# Designing a minibinder against a HIRAN protein

Oily side chains are favorable to bury, while charged ones resist leaving water unless they find a partner. The site on this HIRAN protein from Gammaproteobacteria posed both problems at once, mixing tryptophans and leucines with lysine, arginine and aspartate.

Target sequence: MKPWLLSLYPWLRLSVAAGRLTANRWLFRTRKRIFLQQSLLAGFQYYEARALWHRLRPGALVELRRNPENPVDRKAVEVYWRGHKLGHLPRTDNRVIAHLLDRGMKLRARIQALRTSENPWERVQVRVEWEK

Starting binder, a helical design of 73 residues: DKEAKNKLLDEVGLSLVKLIEEQKKKGVSEETLKKRAKIFVKKMKRKIKKAKASELNALMLELSLDPKDIIMK

Modelled complex:
């Protein structure tokens, strides 16, 4: 362990002293799919989700598409079902997923839950996982 | 959750150490690696401090990739 690294990162020193660094393993080693994020769909009322509501089911696979050219949100992540745009990940929940997609990560997304609500932003819950 | 954040710090720290050793073997100067490590540690601390409990797995994955972008320039 480089001494200057320990001085730069004091938490690392504590982990080494406690022996945790040698015992810690990356939790992703044995799993095929890792849960990353669950968030509500934004923009439901502006795209095709309302017309498709009766066809959507929990567990349905959806496609995440990056839209870095979005003038309002450079981290925009759009959500599609069978080629139909349903909306996007919320701006408050899209930064990390957008970064991972830009890095070429294979992410799996699906509808986790569907709820009838007067508020469109509460209707569709999207689950995102990393598929190794 | 403080325990989950501590576990994230440990995992990212191991990844950083491994990458630094690899780059040193490739002839990158220790001075250069120290500068890059400082940038990464500052970035990592800020991201973990802001993290929601619900995004820690995704952040762990992101932070495992960030050292490569910074250290392996």
């Amino acid at each position: 362990m480089k001494p200057w690294l320990l001085s730069l990162y004091p938490w690392l020193r504590l982990s080494v002293a406690a022996g945790r660094l040698t015992a810690n393993r990356w939790l992703f080693r044995t799993r095929k799919r890792i849960f990353l994020q669950q968030s509500l769909l934004a923009g439901f009322q502006y795209y095709e989700a309302r017309a498709l509501w009766h066809r959507l089911r929990p567990g349905a696979l959806v496609e995440l598409r990056r839209n870095p050219e979005n003038p309002v949100d450079r981290k925009a992540v759009e959500v599609y079902w069978r080629g139909h745009k349903l909306g996007h990940l919320p701006r408050t929940d899209n930064r990390v997923i957008a970064h991972l997609l830009d890095r070429g990560m294979k992410l799996r997304a699906r509808i986790q839950a569907l709820r009838t609500s007067e508020n469109p932003w509460e209707r569709v819950q999207v689950r995102v996982e990393w598929e190794k | 959750d403080k325990e989950a954040k501590n576990k994230l710090l440990d995992e990212v720290g191991l990844s950083l150490v491994k990458l630094i050793e690899e780059q040193k073997k490739k002839g990158v100067s220790e001075e250069t690696l120290k500068k890059r490590a400082k940038i990464f540690v500052k970035k990592m601390k800020r991201k973990i401090k802001k993290a929601k409990a619900s995004e820690l797995n995704a952040l762990m994955l992101e932070l495992s990739l960030d050292p490569k972008d910074i250290i392996m320039k």

All structures and outcomes here were predicted by computation, and none was measured. A script chose the mutations, applying each step to the best design so far, called the baseline.

## Step 1: A37V

Binder Ala37, in helix 2, became valine. It had no assignable contacts, because the starting design could not be placed reliably on the target. The mutation was predicted to stabilize the complex and entered the baseline. A defined pose emerged with Val37 against target Trp4, suggesting that the added methyl groups gave the indole ring a useful nonpolar surface.

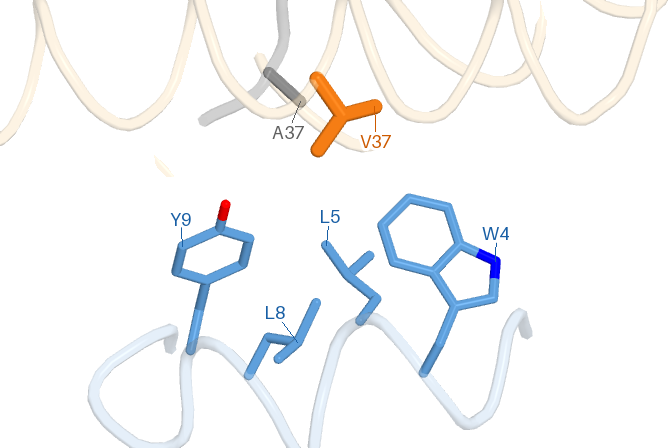
A37V beside target Trp4, Leu5, Leu8 and Tyr9, with the old side chain in gray, the new one in orange and target residues in blue. Only one of the repeated predictions is pictured each time, with dashes for its possible hydrogen bonds; a bond that most other predictions lack is treated as absent in the text.

## Step 2: M60K

Binder Met60, in helix 3, lay against target Trp26 and Leu27. In silico, replacing it with lysine lowered affinity sharply, and the baseline was kept. The variant had no dependable pose. In this background, a charged tip may have been costly beside those hydrophobic residues.

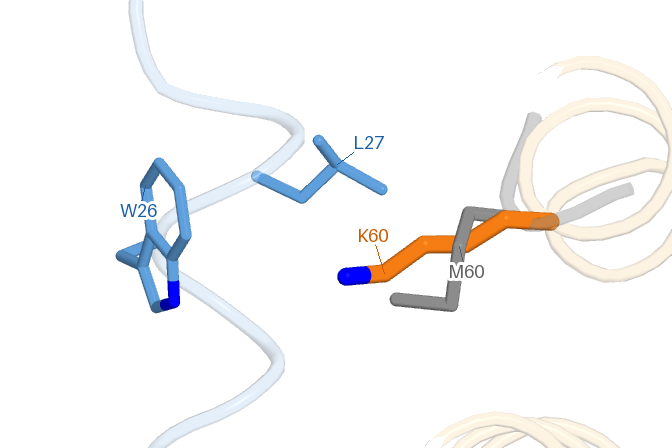
M60K with target Trp26 and Leu27.

## Step 3: I20V

Binder Ile20, in helix 1, only grazed target Leu5. With valine there, modelled binding dropped, and the variant was set aside. Its placement became uncertain, which the light original contact did little to explain.

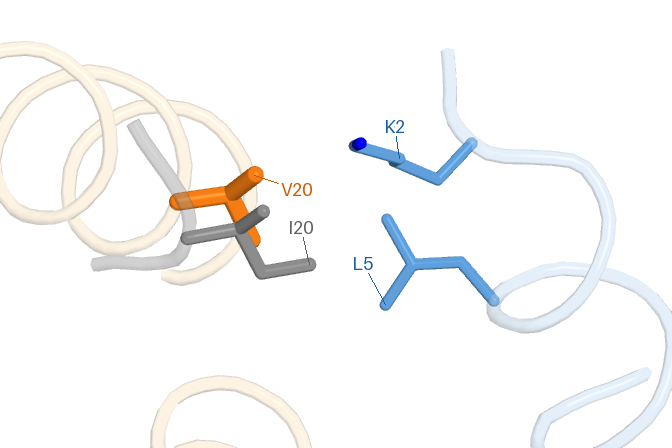
I20V near target Lys2 and Leu5.

## Step 4: M60I+L61I

Two neighbors in binder helix 3 became isoleucine. Met60 had touched target Trp26 and Leu27, while Leu61 had nestled among target Leu36, Leu100, Met105 and Trp130. The variant was predicted to associate far less readily than the baseline and was discarded. No convincing pose remained. Isoleucine branches close to the backbone and may have fitted poorly despite being hydrophobic, though either mutation could have been responsible.

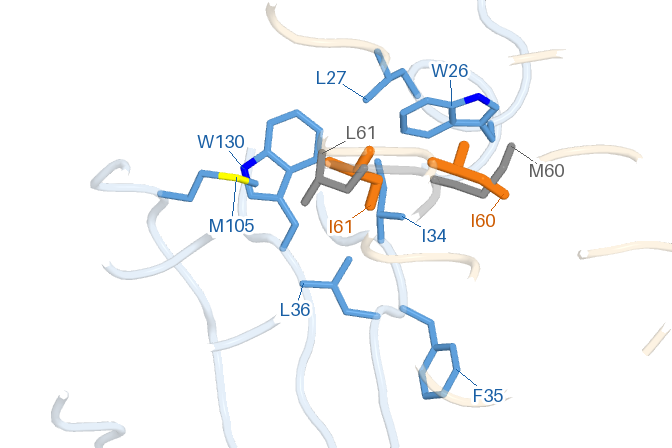
M60I+L61I among target Trp26, Leu27, Leu36, Met105 and Trp130.

## Step 5: L9K+D10M

In binder helix 1, Leu9 rested on target Trp11 and Arg13, and Asp10 formed a salt bridge with that arginine. Changing them to lysine and methionine was predicted to destabilize the complex, so the baseline stood. The binder lost its defined position. The pair removed a negative charge and added a positive one near target Arg13, a plausible penalty that this step could not divide between the mutations.

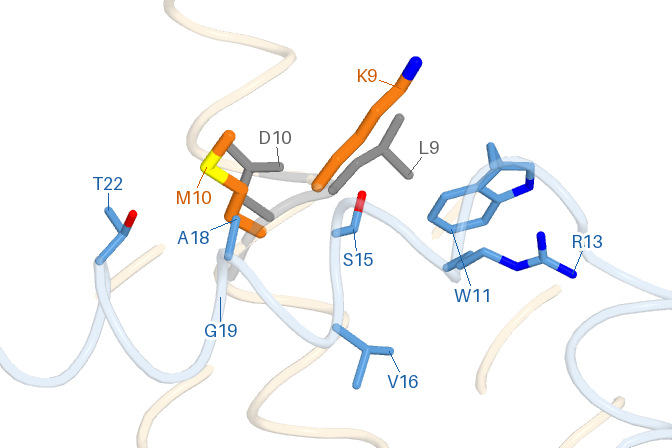
L9K+D10M with target Trp11, Arg13, Ser15 and Val16.

## Step 6: E30D

Binder Glu30, in helix 2, made a salt bridge to target Lys2 and a hydrogen bond to target Trp4. Aspartate lowered the computed affinity and was not kept. The resulting pose was unreliable. Since the charge was unchanged, glutamate's longer reach or greater helix preference probably mattered.

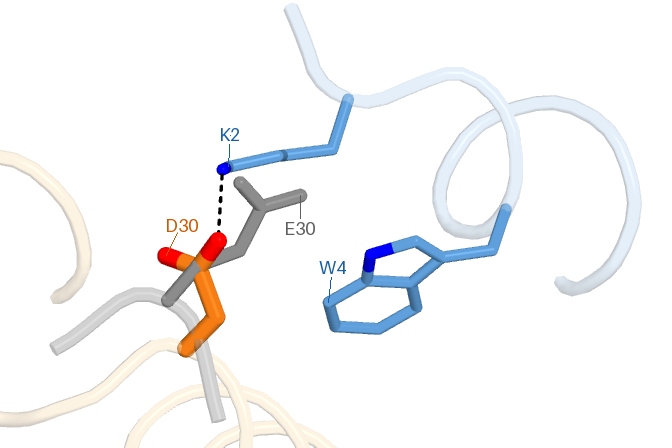
E30D beside target Lys2 and Trp4.

## Step 7: S64D+K73Y

Binder Ser64, in helix 3, touched target Phe28, and the binder's terminal Lys73 sat near the similarly charged target Arg103. With aspartate and tyrosine in their places, predicted binding fell steeply, and neither was retained. The variant could not be placed with confidence. A carboxylate against an aromatic ring may have outweighed any relief of repulsion, but the mutations were not tested separately.

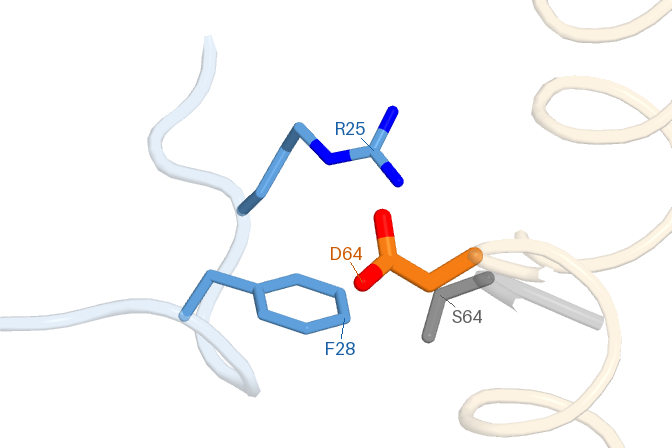
S64D overlaid on the earlier design's pose, with target Arg25 and Phe28.

## Step 8: K34R+L56F

Binder Lys34, in helix 2, lay along target Trp4, whereas binder Leu56, in helix 3, had no persistent target contact. With arginine and phenylalanine substituted, the design was expected to associate much less readily, leaving the baseline unchanged. No clear binding arrangement emerged. Arginine might have suited the tryptophan less well, or phenylalanine might have disturbed the binder's own packing.

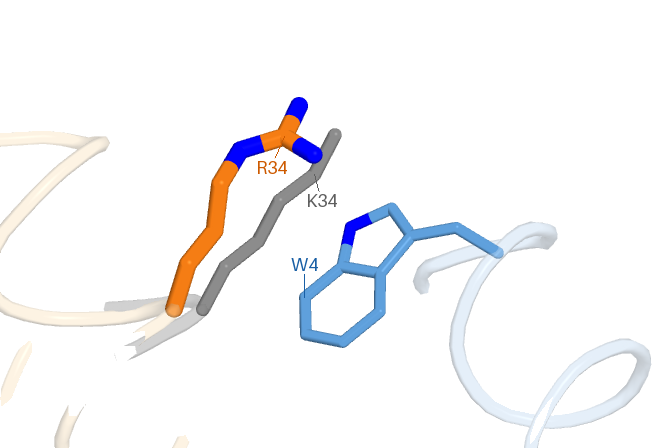
K34R overlaid on the earlier design's pose, beside target Trp4.

## Step 9: D10M+L14A

Both mutations fell in binder helix 1. Asp10 had paired with target Arg13, and Leu14 had leaned on target Ala17, Leu21 and Arg25. Together they were predicted to stabilize the complex greatly, and they joined A37V in the baseline.

Binder Met10 now lay against target Leu14 and made a backbone hydrogen bond to target Ser15, which binder Ala14 just brushed. Elsewhere, binder Val17 gained contact with target Met1 and Leu12, and binder Lys24 with target Lys2, while binder Leu59 left target Val96. These scattered changes suggested that helix 1 had settled differently along the target's N-terminal region. The smaller alanine may have made room while methionine supplied a new nonpolar contact, but neither could be credited alone.

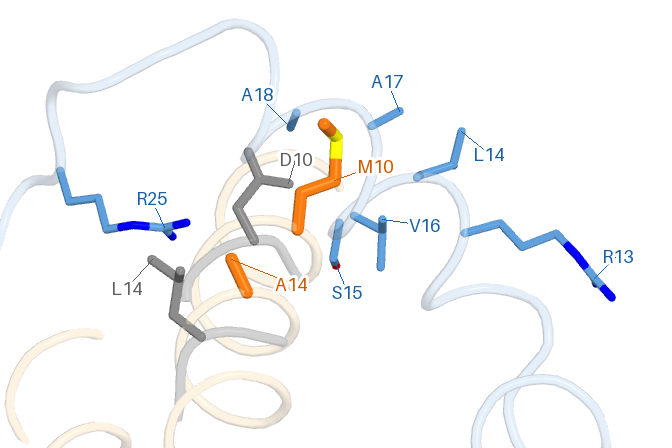
D10M+L14A with target Arg13, Leu14, Ser15, Ala17 and Arg25.

## Step 10: I20V+M60K

In the updated baseline, binder Ile20 rested on target Leu5, and binder Met60 on target Trp26. In silico, the double mutation raised affinity, and both changes were carried forward.

Val20 contacted target Trp4 as well as Leu5, Lys60 only skimmed target Trp26, and binder Lys38 gained contact with target Leu8. Each mutation had fared worse alone on the earlier baseline. Position 60 had since lost its contact with target Leu27, perhaps making a charge easier to tolerate, and valine may have suited the resettled helix. The effect of the new background could not be separated from that of the pairing.

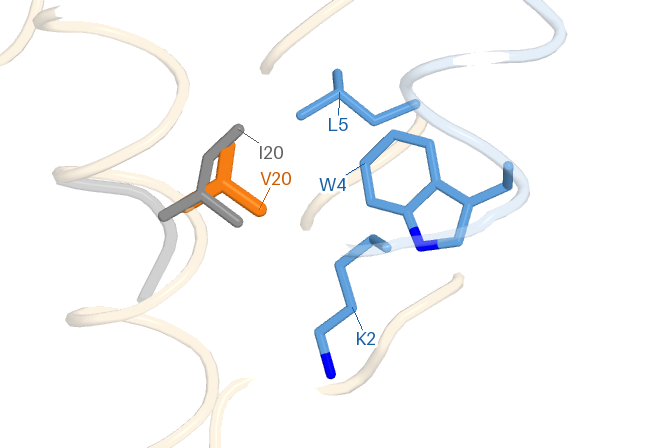
I20V with target Lys2, Trp4 and Leu5.

## Step 11: L9K+E30D

Binder Leu9 touched target Trp11, and binder Glu30 paired with target Lys2. When lysine and aspartate were tried, modelled binding dropped, so the baseline stayed. Lys9 still met target Trp11, and Asp30 kept the salt bridge while touching target Trp4, but binder Lys45 lost contact with target Trp11. Poorer nonpolar cover of that ring, or the shorter acid that had also fared worse alone, could have explained the decline.

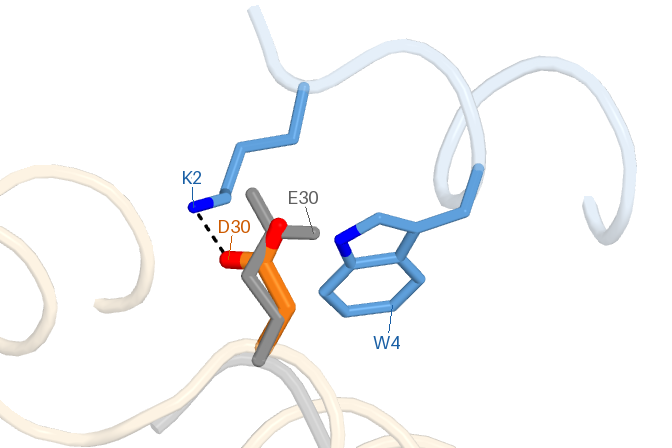
E30D near target Lys2 and Trp4.

## Step 12: E30D+K52S

Both original residues formed salt bridges: binder Glu30 with target Lys2, and binder Lys52, in the loop before helix 3, with target Asp93. The variant was predicted to associate far less readily and was dropped. It had no trustworthy pose. Serine could not replace the ionic link to target Asp93, which may have compounded the cost of shortening the glutamate.

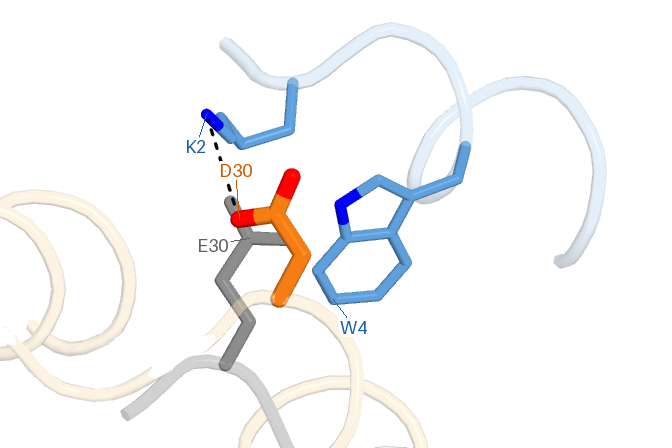
E30D with target Lys2 and Trp4.

## Step 13: K52Y+E62D

Binder Lys52 paired with target Asp93. Binder Glu62, in helix 3, formed a salt bridge with target Arg95, lay against target Val96 and His99, and hydrogen-bonded to that histidine. The computed outcome was a strongly destabilized complex, and the baseline was retained. The binder's position became unclear. Tyrosine removed a charge and aspartate shortened a well-connected side chain, so either or both may have disrupted this polar patch.

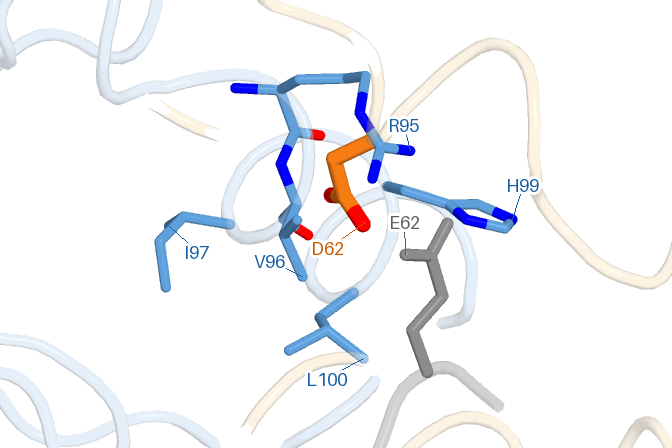
E62D overlaid on the earlier design's pose, with target Arg95, Val96 and His99.

## Step 14: V41Y

Binder Val41, in helix 2, sat against target Tyr9. Tyrosine at this position lowered the predicted affinity and was not adopted. The new ring reached both Tyr9 and Trp11 of the target, and binder Glu21 gained a hydrogen bond to the backbone of target Met1. However, binder Val37 shifted from target Trp4 to Leu5, and binder Lys45 lost target Trp11. The bulky ring appeared to gain its contacts at the expense of better ones nearby.

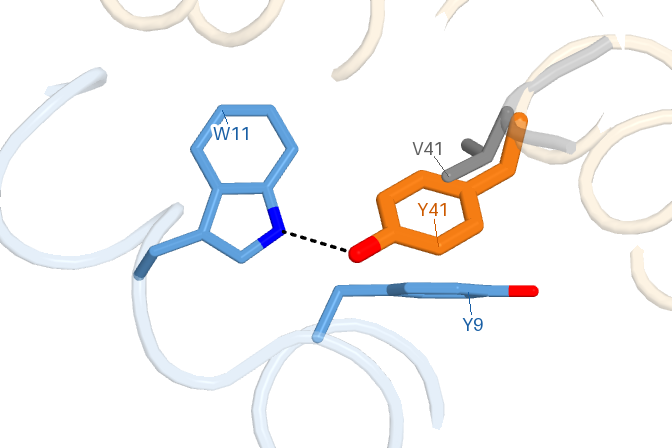
V41Y beside target Tyr9 and Trp11.

## Step 15: E11A+K24A

Two residues of binder helix 1 became alanine. Glu11 had no lasting target contact, while Lys24 lay against target Lys2 despite their like charges. Modelled binding fell sharply, and the pair was rejected. Ala11 likewise made no lasting contact, Ala24 scarcely reached target Lys2, and binder Lys34 lost target Leu8. Lysine's hydrocarbon stem may have been worth more than its repulsion cost, though an indirect role for Glu11 remained possible.

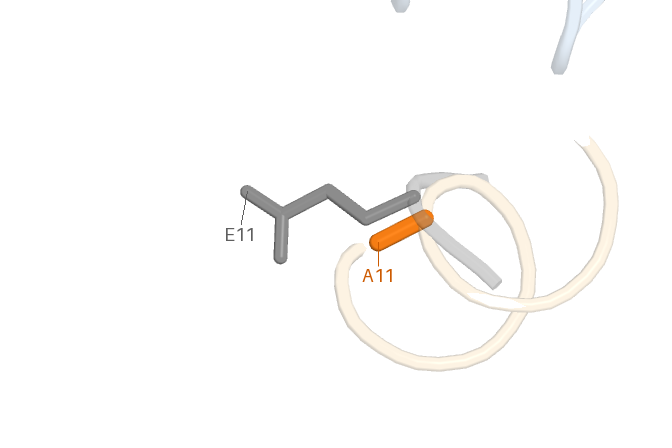
E11A, with no target residue near enough to be drawn.

## Step 16: V41P+E55D

Binder Val41 contacted target Tyr9, and binder Glu55, in helix 3, lightly touched target Gln37, Thr92 and Val96. With proline and aspartate there, the variant was predicted to associate much less readily and was not kept. No reliable pose was found. Proline lacks the backbone amide hydrogen that a helix uses and probably distorted helix 2, although E55D may also have contributed.

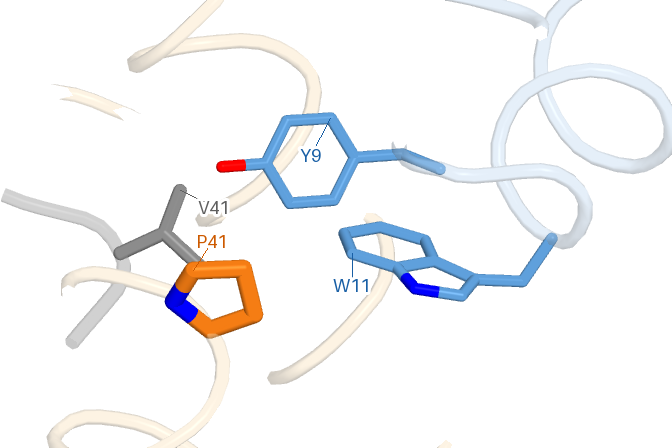
V41P with target Tyr9 and Trp11.

## Final design: D10M+L14A+I20V+A37V+M60K

The best design was the baseline set in step 10. It had a confidently modelled interface and was predicted to bind far better than the start.

Final sequence: DKEAKNKLLMEVGASLVKLVEEQKKKGVSEETLKKRVKIFVKKMKRKIKKAKASELNALKLELSLDPKDIIMK

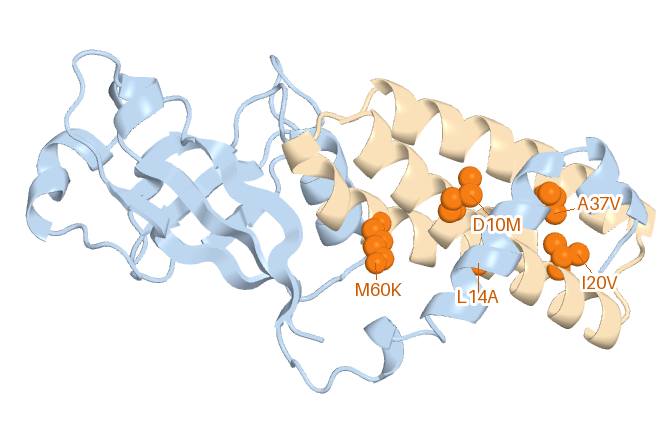
The whole final complex, with the target in pale blue, the binder in pale orange and side chains that differ from the start as orange spheres.

## What the predictions favored

Along the target's N-terminal region, the predictions favored compact nonpolar side chains. Binder Val17, Val20, Val37 and Val41 covered a surface that included target Trp4, Leu5, Tyr9 and Leu12, while binder Leu9, Met44 and Lys45 met target Trp11. Binder Met10 and Ala14 were favored as a pair near target Ser15. Val20 and Lys60 were favored together once that pair was present.

On helix 3, binder Leu61 occupied the hydrophobic patch around target Leu36 and Trp130. The favored design also matched charges, pairing binder Glu30 with target Lys2, binder Lys52 with target Asp93, binder Glu62 with target Arg95, and binder Asp66 and Asp69 with target Arg103.

The clearest changes to avoid were a shorter acid at binder position 30 and a bulky tyrosine at 41. Evidence from paired mutations also argued, less specifically, against lysine at 9, proline at 41, isoleucine at 61, aspartate at 62 or 64, and removal of the binder's lysines at 24 and 52.